A nanobody against a bacterial GIY-YIG domain-containing protein

Target sequence: MNKGLYILKIRLKEGQEIAVGALGSAYFPSGLYVYVGSAQKGLKARIKRHLARHKRLFWHIDYLLEKAEVIGIESLAGSKEKECVLSQKFCHSGGKVVMKGFGASDCSCPTHLYYLGHPSSE

Starting nanobody, numbered sequentially along the chain: QVQLVESGGGLVQAGGSLRLSCAASRRSYGITAMAWFRQAPGKEREFVAKIGILSGITTYGDSVKGRFTISRDNAEYLVYLQMDSLKPEDTAVYYCAAGNTSDGSVGESDFDYWGQGTQVTVSS

Computed backbone of the complex, before any changes:
């Protein structure tokens, strides 16, 4: 599949201040995050780029991934219009906004990155 | 290691309903999808249903669409398969599977972890 939506599950081991391009800086607590994105072409290449260690910082997610690690990927069929719907699902499921505007286009959700906290038991 | 434990199998009459459950251990963060497969005697293992743990989006095999519903617990790696309007052809061992899968993928090789299976028998 060359087009679609994707969800990155991300782990930040140490809470820290992260500067995110022109969006500014915010404190990112340690723990788990989910990021929702889409690709109109080259979905596999887009995901591969997110996993790459050495890349120029371009998208907001690039700044977080300098400090954090992708630990899971889910990709889905869907149009760009459904990106915001998918992102809002995490907001309604208790995901917390750390940085408003992160990865968001013109849609109703405040962000495409949600903080999920730590696993409660292990 | 992720371990998968199925439950809820049994004997049911045609037209009846049954609900299967699968619990994954909480030792791995790498699971983003869970699925059900089934294998009838003398047949290849066949995809039944998949749910994205992060998205909640479901995919169904053609032979069960409209009759089976996969769902998940919001806070746990716990998934259910509600099987309605059961037919003798649904008789099989049902396996829970888990892994980190791409969209549209329903092949056995896309799932890293497998349960031992639970028998479902549908009598006429």
């Amino acid at each position: 599949m060359n087009k679609g939506l994707y969800i990155l599950k991300i782990r930040l081991k140490e809470g820290q201040e992260i500067a995110v391009g022109a969006l500014g800086s915010a404190y990112f607590p340690s723990g788990l995050y989910v990021y929702v994105g889409s690709a109109q072409k080259g979905l596999k290449a887009r995901i591969k780029r997110h996993l790459a260690r050495h890349k120029r910082l371009f998208w907001h997610i690039d700044y977080l991934l300098e400090k954090a690690e992708v630990i899971g990927i889910e990709s889905l069929a869907g149009s760009k219009e459904k990106e915001c719907v998918l992102s809002q699902k995490f907001c309604h499921s208790g995901g917390k906004v750390v940085m408003k505007g992160f990865g968001a286009s013109d849609c109703s959700c405040p962000t495409h990155l949600y903080y999920l906290g730590h696993p409660s038991s292990e | 290691q992720v371990q998968l434990v199925e439950s809820g199998g049994g004997l049911v009459q045609a037209g009846g309903s049954l609900r299967l459950s699968c619990a994954a251990s909480r030792r791995s963060y790498g699971i983003t999808a869970m699925a059900w497969f089934r294998q009838a005697p003398g047949k290849e293992r066949e995809f039944v249903a998949k749910i994205g743990i992060l998205s909640g989006i479901t995919t169904y095999g053609d032979s069960v669409k409209g009759r089976f519903t996969i769902s998940r617990d919001n806070a746990e790696y716990l998934v259910y398969l509600q099987m309605d309007s059961l037919k003798p052809e649904d008789t099989a061992v049902y396996y829970c599977a888990a892994g980190n899968t791409s969209d549209g993928s329903v092949g056995e090789s896309d799932f890293d972890y497998w349960g031992q299976g639970t028998q479902v028998t549908v009598s006429s």

All structures and effects on binding described here were predicted by computation, not measured.

The variant R26Y+L54K had lower predicted affinity than the starting nanobody. It traded a positive charge for an aromatic ring in CDR1 and a hydrophobic side chain for a positive charge in CDR2. Neither design settled into a reliable pose, so contacts could not explain the difference.

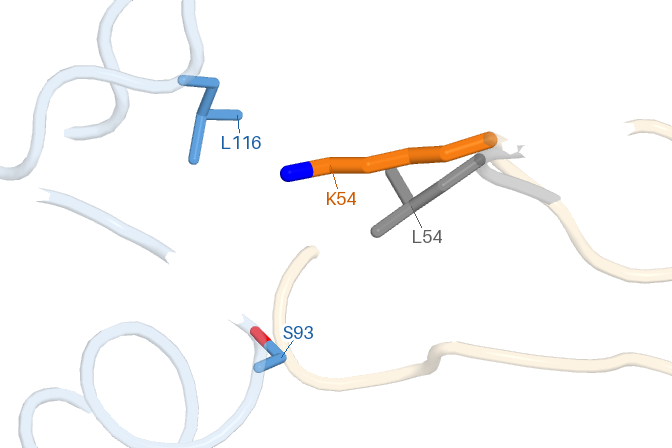
L54K near target Ser93 and Leu116, with the old binder laid onto the new pose, the old side chain gray, the new one orange and target residues blue. Each close-up shows one of several predicted models, with close polar atoms joined by dashes; the text follows the consensus of the predictions, so the two can differ.

G52S+I57L was predicted to destabilize the complex. Both substitutions lay in CDR2, one adding a hydroxyl side chain and the other moving a branch point. The binding mode remained uncertain, and the starting design stayed the incumbent.

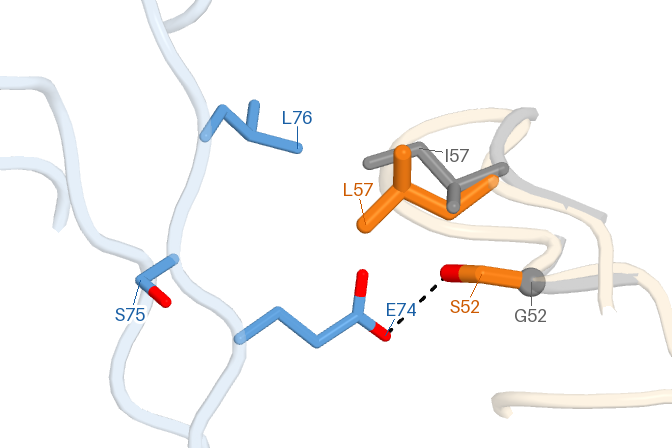
G52S and I57L near target Glu74, Ser75 and Leu76, with the old binder laid onto the new pose.

I57L alone left predicted affinity about the same and was not kept. It did yield a defined pose, with the binder's Leu57 against target Leu76. Its neutrality suggested that G52S had caused the preceding loss, perhaps by restricting a backbone that needed glycine's freedom.

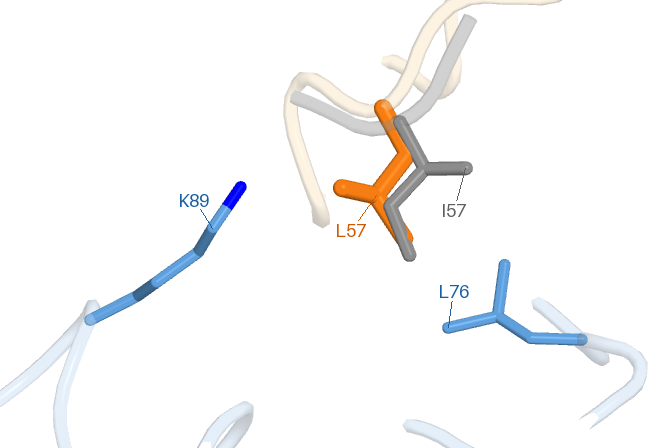
I57L beside target Leu76 and Lys89.

With T32K+L54A, predicted affinity fell. The pair put a long, charged side chain in CDR1 and shortened a hydrophobic one in CDR2, but no dependable pose showed which mattered.

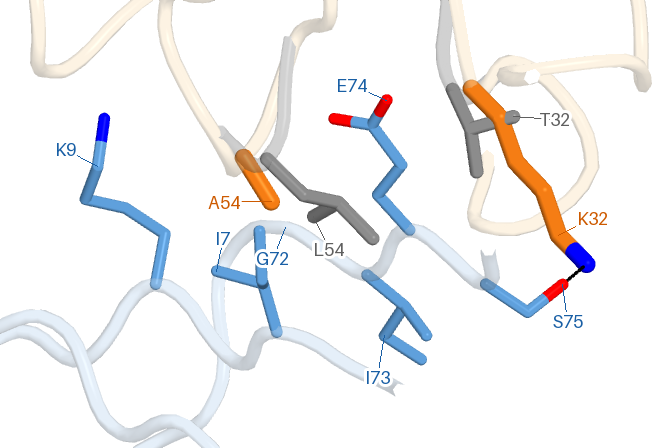
T32K and L54A near target Ile7, Lys9 and Gly72 to Ser75, with the old binder laid onto the new pose.

D110M, in CDR3, was predicted to stabilize the complex and became the incumbent. The methionine had no lasting contact with the target. Removing the negative charge may have changed how the loop sat, but the contacts supplied no explanation.

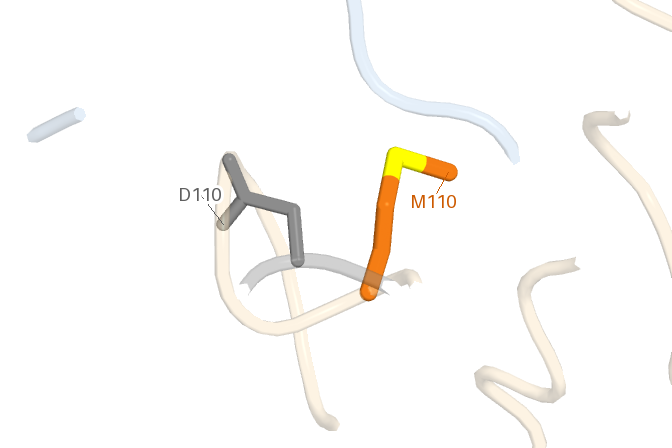
D110M, with the old binder laid onto the new pose and no target residue close enough to draw.

T101I+V106Q raised predicted affinity and was carried forward. In CDR3, Thr101 had hydrogen bonded to the backbone of target Ile73, whereas Ile101 made a hydrophobic contact with that residue. The binder's Val106 had rested on target Ser75, but Gln106 found no steady partner. The pose also shifted. The binder's Tyr29 gained a backbone hydrogen bond to target Lys9 and packing against target Arg11 and Leu32, while the binder's Thr32 and Leu54 stopped packing against target Glu74. The benefit could not be assigned to either substitution.

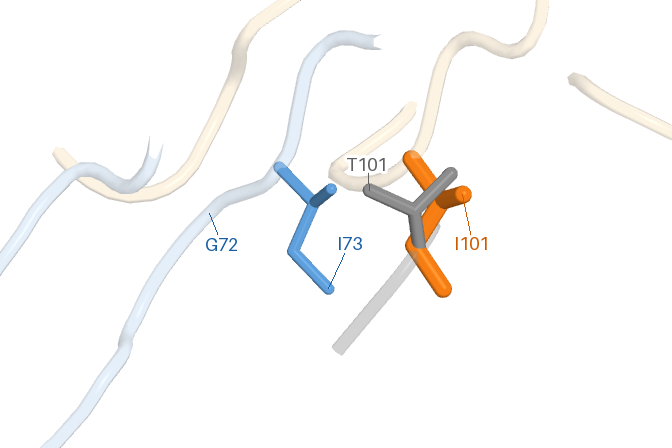
T101I beside target Gly72 and Ile73.

Predicted affinity was far lower for S55D+I101V, which had no reliable pose. In the incumbent, Ser55 of CDR2 hydrogen bonded to target Glu74 through both side chain and backbone, and to target Lys89 through its backbone. Aspartate probably suited this site poorly, replacing a hydrogen bond donor with a negative charge beside a glutamate. Valine at binder position 101 also offered target Ile73 less surface, so both substitutions may have contributed.

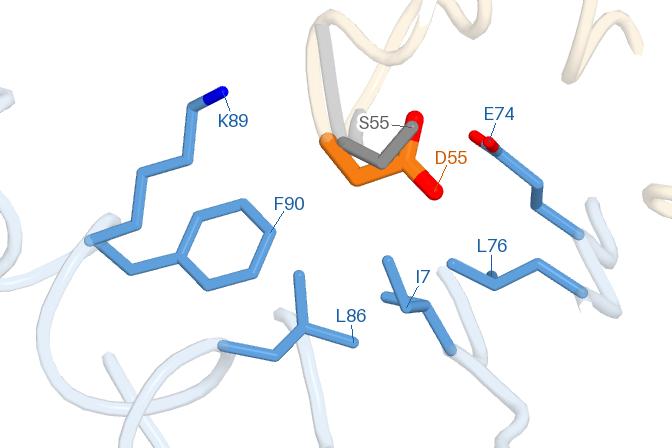
S55D near target Glu74, Leu76, Lys89 and Phe90, with the variant laid onto the earlier pose.

Y29R+S55L was predicted to destabilize the complex severely, and the pose again became uncertain. Tyr29 of CDR1 had hydrogen bonded to target Lys9 and Arg11 and lain against target Arg11, Leu32, Ile71, Pro119 and Glu122. Arginine removed the ring and brought a positive charge toward two basic residues. Leucine, like aspartate before it, lacked the hydroxyl of the binder's Ser55, a plausible common cause of the two losses.

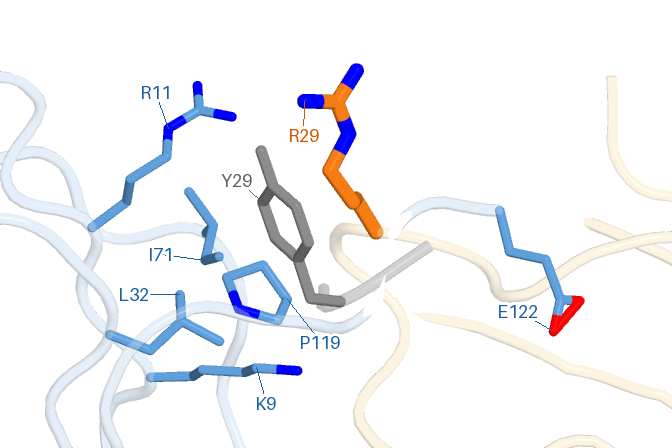
Y29R among target Lys9, Arg11, Leu32, Ile71, Pro119 and Glu122.

R27Y+L54F gave much lower predicted affinity and no well-defined pose. Arg27 of CDR1 had only grazed target Ser121, but Leu54 of CDR2 had nestled against target Ile7, Lys9 and Phe90 while its backbone hydrogen bonded to target Glu74. A rigid phenyl ring may have fitted that space badly. Together with the lysine and alanine variants, this suggested a preference for leucine's shape, although position 54 was never changed alone.

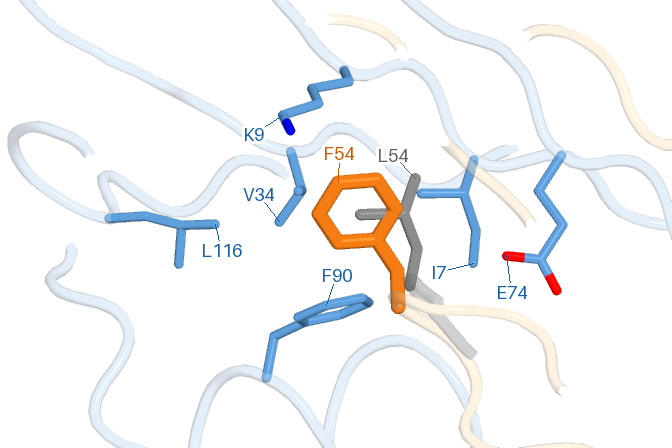
L54F among target Ile7, Lys9, Val34, Glu74, Phe90 and Leu116.

G30D+I101Y lowered predicted affinity. Asp30 of CDR1 brushed target Ile71 and Gly72 as glycine had, and the binder's Tyr101 still lay against target Ile73. Elsewhere, the binder's Tyr29 lost its packing with target Arg11, as did its Leu54 with target Phe90. The larger side chains apparently added no useful contact.

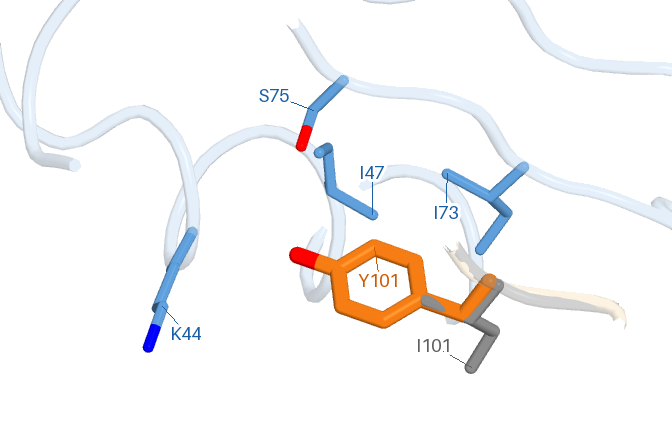
I101Y near target Lys44, Ile47, Ile73 and Ser75.

For I53L+I57L, predicted affinity was higher, and the variant replaced the incumbent. Both CDR2 leucines kept the contacts of the isoleucines, a glancing one with target Glu74 at position 53 and packing with target Leu76 at position 57. The binder's Leu54 regained its packing against target Glu74. The two contacts lost in the preceding variant disappeared here too, so they were evidently dispensable. Moving the branch points away from the backbone may have eased the loop's fit. I57L had been neutral alone, but in a different background, so the credit remained uncertain.

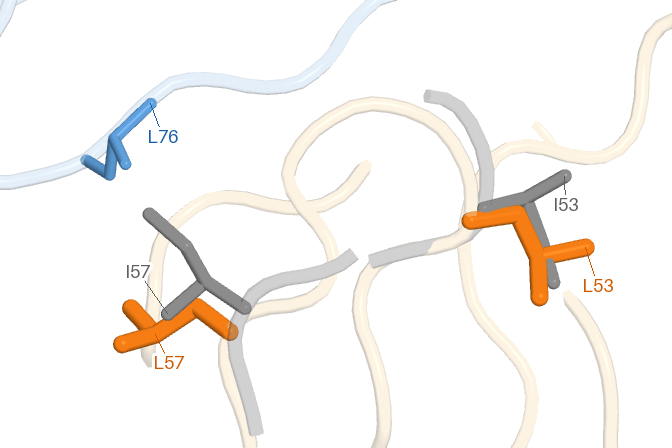
I53L and I57L near target Leu76.

The single substitution D103A was predicted to destabilize the complex greatly. Asp103 of CDR3 had only skimmed target Met1 and Ser75, and the alanine instead lightly touched target Lys44 and Ile47. The neighboring binder residue, Ser102, lost its backbone-to-backbone hydrogen bonds with target Ile73 and Ser75 and its packing against target Glu74. The aspartate therefore probably held the loop in a shape that could pair with this target strand, a role its own sparse contacts did not reveal.

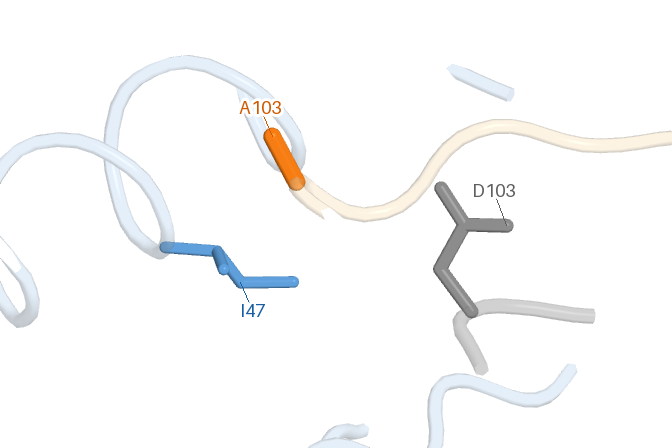
D103A near target Ile47, with the old binder laid onto the new pose.

L53F+I101L reduced predicted affinity. The binder's Phe53 remained at the fringe of target Glu74, and its Leu101 still met target Ile73. A subtler difference in shape may have mattered, but the unchanged contacts did not account for the loss.

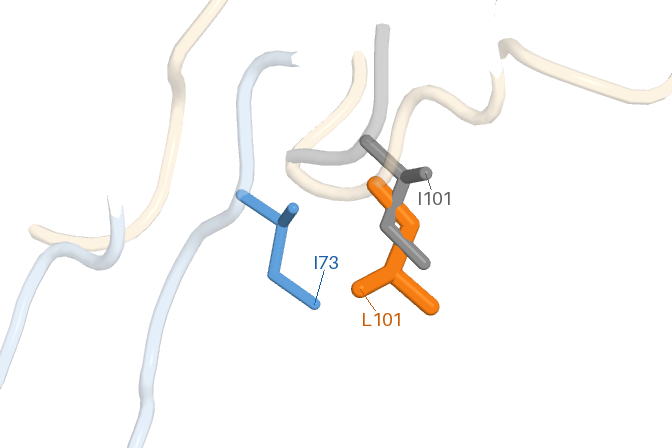
I101L beside target Ile73.

R26N+G104D was predicted to stabilize the complex and was retained. Arg26 of CDR1 had packed and formed a salt bridge with target Glu122, which Asn26 hardly reached. In CDR3, a faint contact between Gly104 and target Ser75 gave way to packing of Asp104 against target Met1, while Ser102 stopped packing against target Glu74. The new contact or a less flexible loop may have helped. The substitutions were not separated, but the salt bridge was evidently not essential.

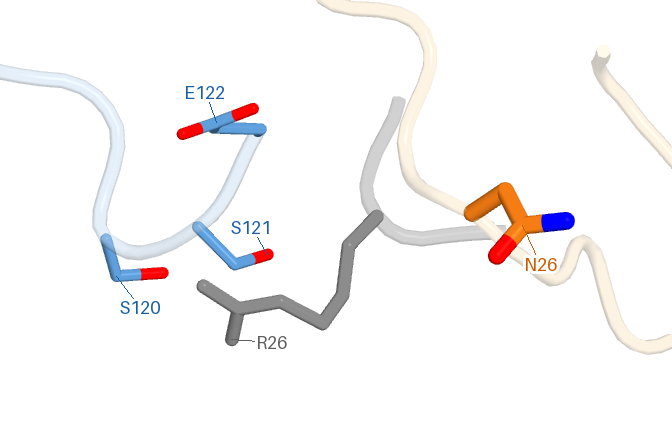
R26N beside target Ser120, Ser121 and Glu122.

G99V increased predicted affinity and was kept. Neither glycine nor valine at this CDR3 position was in sustained contact with the target. However, the binder's Thr32 recovered its packing against target Glu74, and its Ser102 gained a side-chain hydrogen bond to the backbone of target Ile73. Valine probably acted indirectly, by bracing the loop.

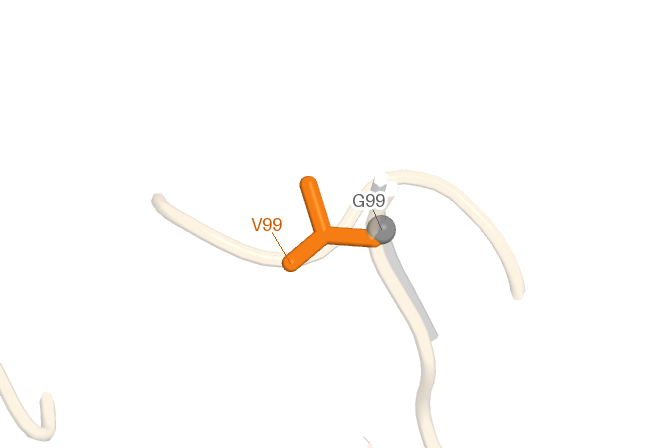
G99V, with no target residue close enough to draw.

This variant was the best overall, with a confidently modelled interface and far higher predicted affinity than the start. It carried R26N+I53L+I57L+G99V+T101I+G104D+V106Q+D110M.

Final sequence: QVQLVESGGGLVQAGGSLRLSCAASNRSYGITAMAWFRQAPGKEREFVAKIGLLSGLTTYGDSVKGRFTISRDNAEYLVYLQMDSLKPEDTAVYYCAAVNISDDSQGESMFDYWGQGTQVTVSS

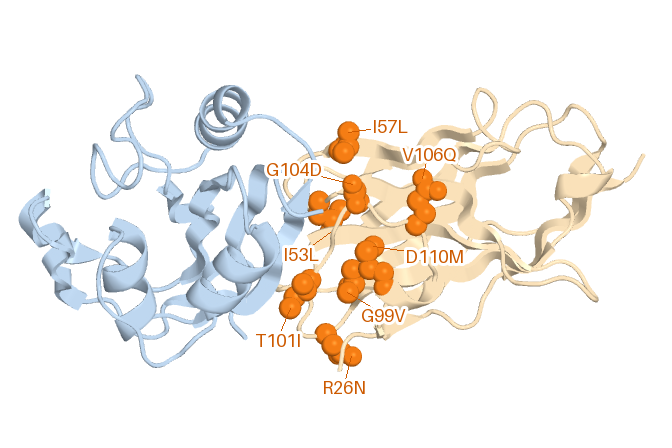
The final complex, with the target pale blue, the binder pale orange and side chains that differ from the start as orange spheres.

Taken together, the predictions favored a binder that paired with the target strand from Gly72 to Ser75. The binder's Asn100 and Ser102 supplied backbone hydrogen bonds there, Thr32 added packing and a hydrogen bond, and Ile101 covered target Ile73. Behind these contacts, the models favored aspartate at binder position 103 and valine at 99, apparently for loop shape, while Asp104 reached target Met1. In CDR2, they favored a medium aliphatic side chain at 54, against target Ile7, Lys9 and Glu74, and a small hydroxyl at 55 for target Glu74. At the periphery, the binder's aromatic Tyr29 engaged target Lys9, Pro119 and Glu122, its Arg27 also held target Glu122, and its framework Glu76 formed a salt bridge with target Lys9.

The clearest thing to avoid was alanine at binder position 103. On the weaker evidence of paired substitutions, the predictions also disfavored serine at 52, a positive charge at 29 or 32, loss of the hydroxyl at 55, and the tested replacements for Leu54 and Ile101.